User: Here are the target, a DUF4178 domain-containing protein from Planctomycetia, and a 74-residue minibinder.

Target: MFDFLFRRGNPTNDWQRSAHLSLSASLDVPEFKGLPLGASFDRVSELGRDDAVEFGSHCYYDLGVAIERSNENSISGFTIVLLDEEGDKFQPYRGELLWQGEPLDYLQLTQENLAETLGEWYWIDTDEDESIIFYEFPSHEIQIELTLSGHIKRFLVYQEAMLADPQQWDSYGITKPWIND

Starting binder: SFYDLEDLFAQYSDFDPRANRRLSQEAVRIKRRYNKLIAGIERGDGRSYDDYEREYLDIRRDFFDWRDDYRRAQ

Folding the sequences together gives this model.
Amino acid sequence: MFDFLFRRGNPTNDWQRSAHLSLSASLDVPEFKGLPLGASFDRVSELGRDDAVEFGSHCYYDLGVAIERSNENSISGFTIVLLDEEGDKFQPYRGELLWQGEPLDYLQLTQENLAETLGEWYWIDTDEDESIIFYEFPSHEIQIELTLSGHIKRFLVYQEAMLADPQQWDSYGITKPWIND
Amino acid sequence: SFYDLEDLFAQYSDFDPRANRRLSQEAVRIKRRYNKLIAGIERGDGRSYDDYEREYLDIRRDFFDWRDDYRRAQ
């Protein structure tokens, strides 16, 4: 009931995009523009005013990115868009993408070579329209959405896992690689 | 008509996604299905009106199910 009374306005309304914007993201650290998840959302002010807000994410269509903002005004996640789906307004991301501190050649990356490049995922969820590959770390999750032919559509990086409850892992037959520690 | 989901999506566009990651991702994916449907209608991709309407009602049903889950999580 009180959620409507405590929602903040859009902080990006007065932001001006940097004339020399250079984009870089790291999937496994994770960071966007050198900012870790949990950093203040205001620190991405160089992106300028968003194009839209969709369920907590500030969308930058021409940049191919969306930045998730928590109620605490922190960066809680980000999305890197590689493939513009029908009805989607995003242009493909053209910035740097890092894995283990090294540039990732994401234009050559497909489902076929993904495990060789990023390592083994813990879960793949396939339906009639797409596959979603899940990488889990102690403090964040990476999801990779793919077409059924294996082309990467998006990288999604979040502070919290979709399957956080251990009882759900058992019901899906999932083993997360960091749990044994 | 097909535009009532636009208003509903806007109503829920600024919620805290960390409260439940599954609900956050479901909402985004439901909206993508809607956006794809609308683009196909506007392009005139050859589907019948009844086919569009059936898909719209399916998306709408999924959104209301999501809304019920969202309200329970609050």

Where do they meet?

Model: Mostly on the target's strands and loops. Binder F9, F15, A27 and V28 surround target F55, while binder R18, R21, R29 and R32 pair with target glutamates. Nothing is measured in a lab: the structures and every outcome are computed predictions.

User: What do the binder substitutions A10E and Y70A do?

Model: They give a predicted gain, so this design becomes the parent, the best so far. Position 10 makes no steady contact before or after. A70 newly touches target F4, and binder P17 reaches target G56, but neither substitution can be credited alone.

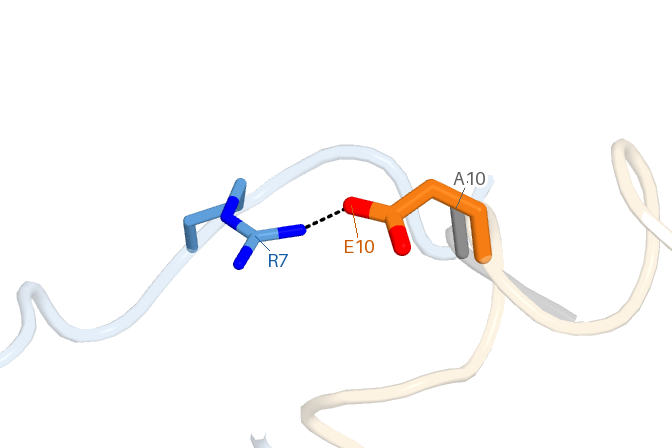
A10E near target R7, with the old side chain gray, the new one orange and target residues blue. These views use one predicted model apiece and draw its polar contacts as dashes; a bond that most other predictions lack is treated as absent in the text.

User: And D14N, F15R and R43V?

Model: These are predicted to diminish binding, so the parent stays. Position 14 loses its hydrogen bond to target R8's backbone, position 15 its packing against target F4, and position 43 its salt bridge to target E86. Any of these could matter.

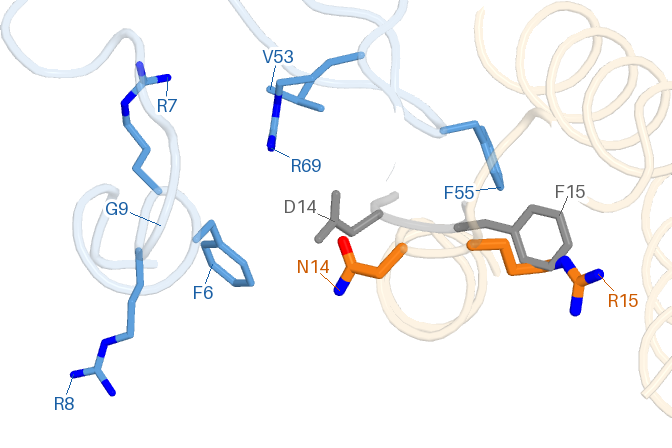
D14N and F15R with target R7, R8, F55 and R69.

User: What about F15M with G40R?

Model: Predicted binding is essentially unchanged, and neither is kept. Flexible, nonpolar M15 preserves the contact with target F4 and adds target F55. R40, like the glycine, only grazes target E86.

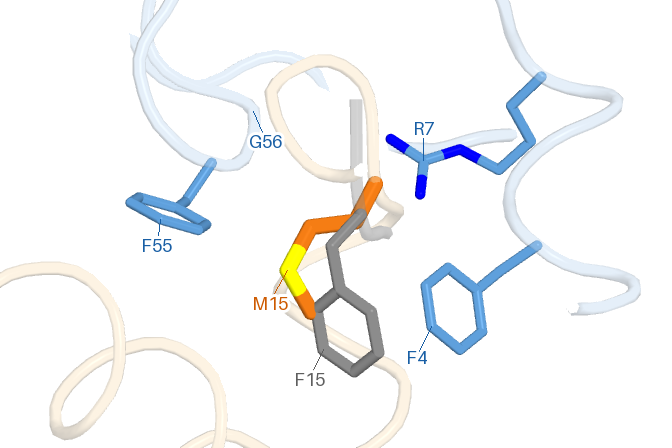
F15M beside target F4 and F55.

User: How do F9Y and Q25R fare?

Model: The result is a predicted loss. Y9 still rests against target F55. R25, however, trades glutamine's hydrogen bond to target Q143 and packing on target Y158 for contact with target I132, perhaps because arginine is too long here.

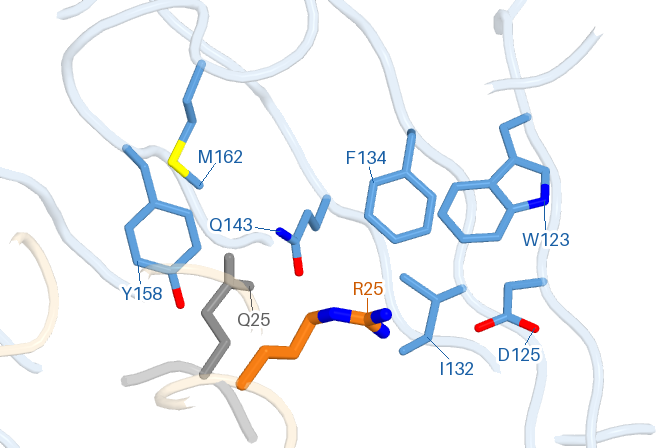
Q25R among target I132, Q143 and Y158.

User: And Q25L with R43A?

Model: The prediction holds level, so the parent stands. L25 cannot hydrogen-bond to target Q143, but it lies against target Y158 and M162. A43 gives up the salt bridge to target E86. Both polar contacts look dispensable, unless the new packing offsets their loss.

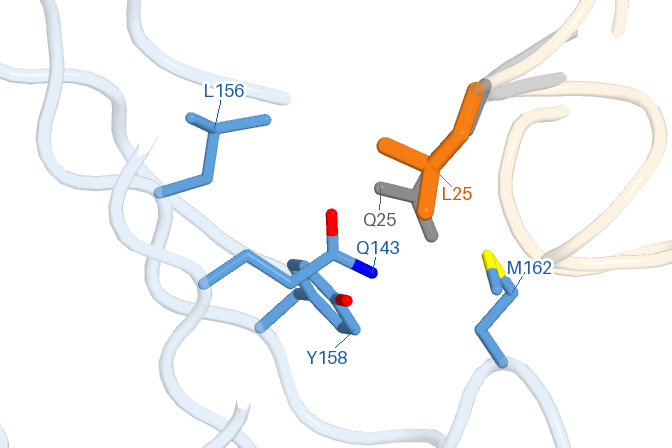
Q25L with target Q143, Y158 and M162.

User: What happens with S24A, G40R and E55D?

Model: They are predicted to boost binding, and all carry forward. Helix-favoring A24 still brushes target F55 but no longer target E68. R40 now leans on target E86, and binder D55 stays clear of the interface. Binder W66 also reaches target F55. The individual contributions are unresolved.

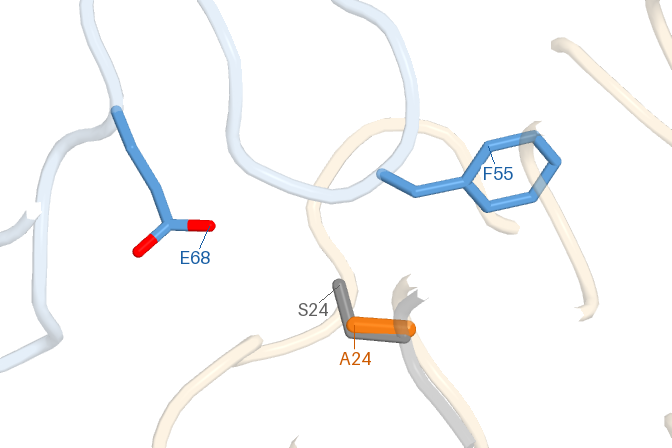
S24A near target F55 and E68.

User: How about D16Y, R21Y and A27F?

Model: A large predicted loss follows, and the binder shifts position. Y16 leaves target N71 for target F55, Y158 and M162, while F27 stays on target F55. Y21 finds target W123 and F134 but forfeits arginine's salt bridges to target E68 and E160, which plausibly anchor the parent.

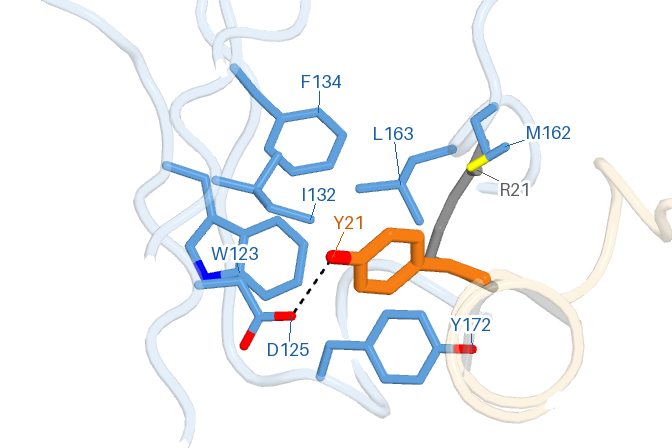
R21Y near target W123, D125 and F134, with the old binder laid onto the new pose.

User: And D14N, Q25R and N35Y?

Model: They are predicted to diminish binding sharply. N14 loses the backbone hydrogen bond to target R8, and Y35 loosens the contact with target G87. R25 forms salt bridges with target E130 and E145 but again leaves target Q143 and Y158. New charge pairs do not guarantee a better design.

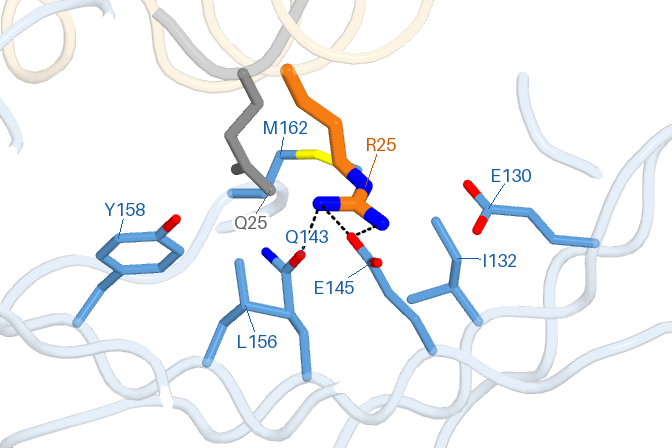
Q25R with target E130, Q143, E145 and Y158.

User: What do F15M, R29H and A70Y give?

Model: A predicted gain, making this the parent. M15 settles against target F55, which the phenylalanine only skims. H29 exchanges arginine's salt bridge to target E130 for a hydrogen bond to target E145. The restored Y70 makes no steady contact.

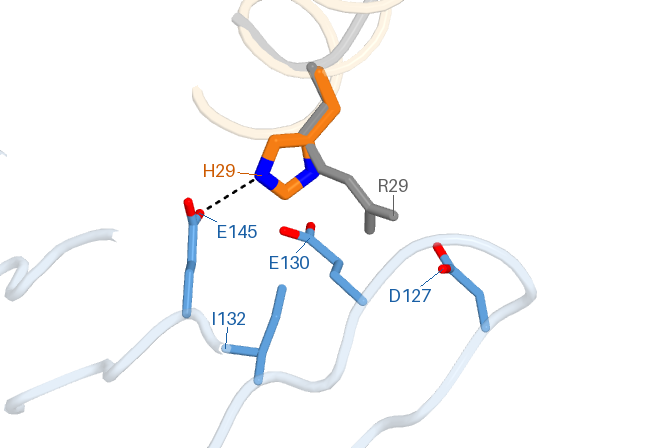
R29H near target E130 and E145.

User: And A24Y with K36E?

Model: The predicted loss is large, with no reliable binding arrangement to inspect. Tyrosine may crowd the space beside target F55, and glutamate may repel target E86, which the lysine lightly touches. Both are inferences.

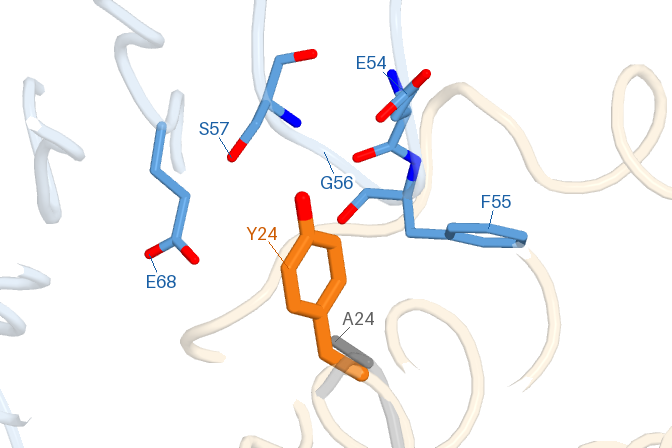
A24Y near target F55 and E68, with the variant laid onto the parent's pose.

User: What if M15F and H29R restore the original residues?

Model: That is predicted to diminish binding. F15 still meets target F55, and R29 bridges to target E130 and E145, yet binder Y12 and F63 slip off target F55. This supports keeping M15 and H29 together, possibly for the surrounding fit, without separating their effects.

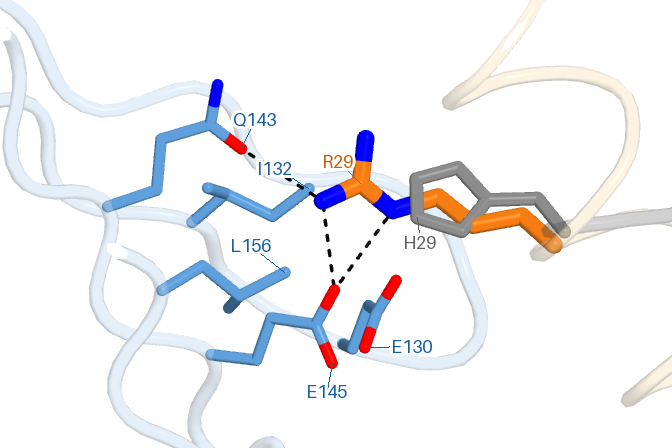
H29R among target E130, Q143 and E145.

User: How do F9Y, D14S and F63Y compare?

Model: They bring a large predicted loss and reposition the binder. Y9 keeps hold of target F55, but Y63 does not. Uncharged S14 loses aspartate's contact with target R7 and salt bridge to target R69. Binder S13's backbone hydrogen bonds to target F55 and G56 also vanish, suggesting this whole patch loosens.

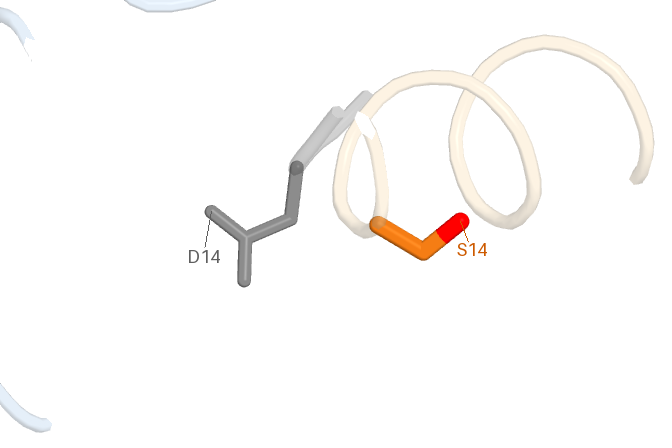
D14S, with the old binder laid onto the new pose and no target residue close enough to draw.

User: And M15Q, R32L and N35D?

Model: Predicted binding falls steeply, and no placement is trustworthy. In the parent, M15 meets target F55, R32 pairs with target E145, and N35 touches target G87. Making the first polar, removing the second's charge or adding an acid near this acidic surface could each be responsible.

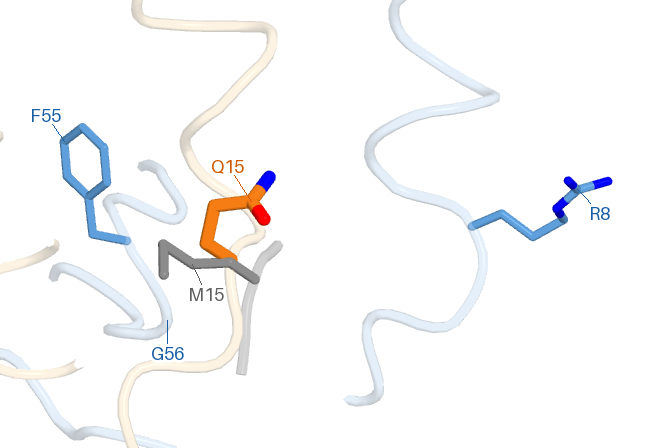
M15Q near target R8, F55 and G56.

User: What about S13Q, R22A and A24E?

Model: These add up to a predicted loss. Q13 keeps the backbone hydrogen bonds to target F55 and G56. A22 loses arginine's hydrogen bond to target Y172 and most of its contact with target M162. E24 puts a negative charge near target E68, where repulsion is likely.

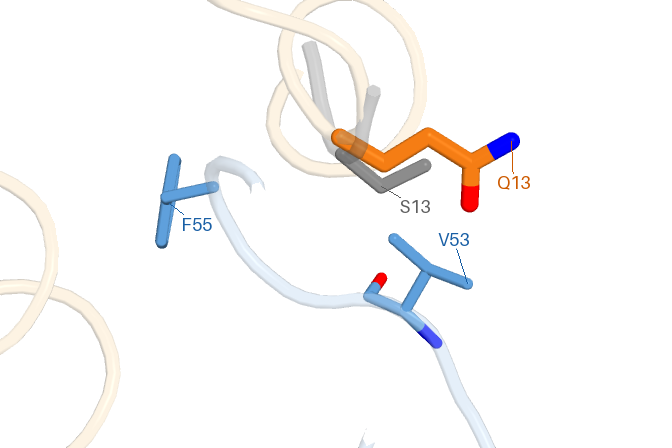
S13Q beside target V53 and F55.

User: And A19P with V28I?

Model: The pair is predicted to boost binding and is kept. I28 sits on target F55 as valine does, with an extra carbon that may fill the space better. P19, like the alanine, has no steady contact but may stiffen its loop, where binder D16 regains a hydrogen bond to target N71 and binder P17 reaches target R69.

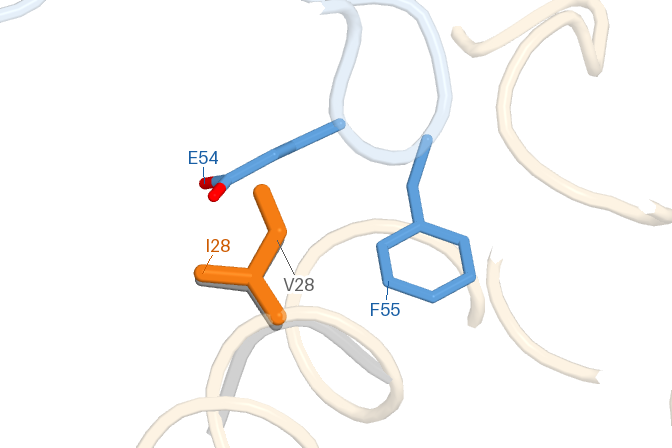
V28I beside target E54 and F55.

User: What do E10R and Q25D do?

Model: They produce a large predicted loss. R10 swaps a salt bridge with target R7 for one with target D3, and binder D14 loses contacts with target R8. D25 still hydrogen-bonds to target Q143 but leaves target Y158, perhaps because aspartate is too short and polar to cover the ring.

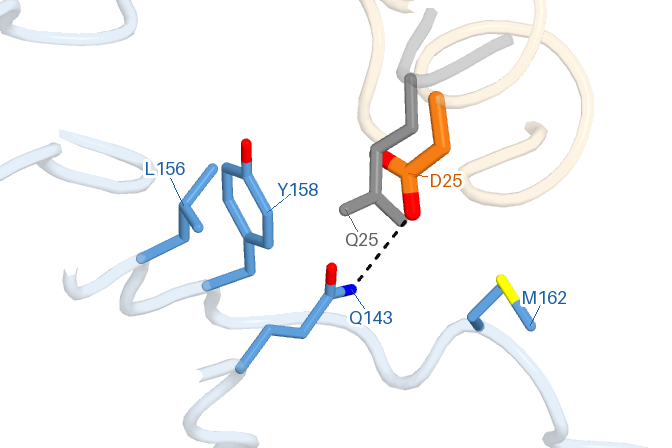
Q25D with target Q143, Y158 and M162.

User: Which design is best overall?

Model: The one that adds A19P and V28I, also carrying A10E, F15M, S24A, R29H, G40R and E55D. It shows a large predicted gain over the start, with a confidently modelled interface.

Final binder: SFYDLEDLFEQYSDMDPRPNRRLAQEAIHIKRRYNKLIARIERGDGRSYDDYERDYLDIRRDFFDWRDDYRRAQ

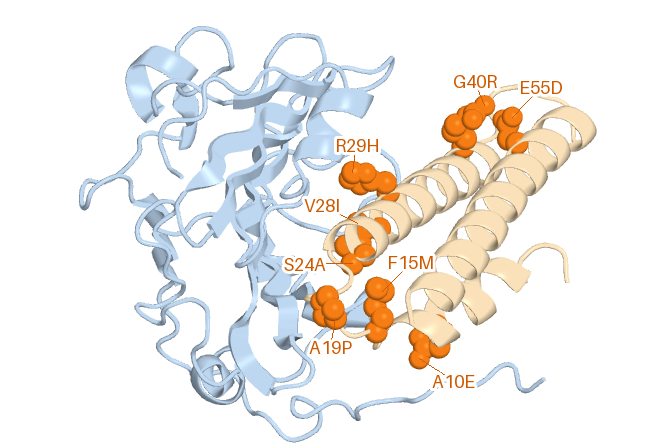
The final complex, target pale blue and binder pale orange, with side chains that differ from the start as orange spheres.

User: So what does this target want from a binder?

Model: The predictions favor a nonpolar cradle for target F55, formed by binder F9, Y12, M15, A27, I28 and F63 and pinned by binder S13's backbone hydrogen bonds. They also favor complementary charges: binder E10 and D14 facing target R7, R8 and R69, and binder R18, R21 and R32 facing target E68, E145 and E160. Binder H29 suits target E145 in the company of M15.

Binder position 25 appears to need contact with target Y158, which glutamine and leucine keep and arginine and aspartate lose. The predictions also argue against bulk or negative charge at binder position 24, and against replacing binder D14 or R21. Because substitutions always come in groups, these preferences for single positions remain inferences.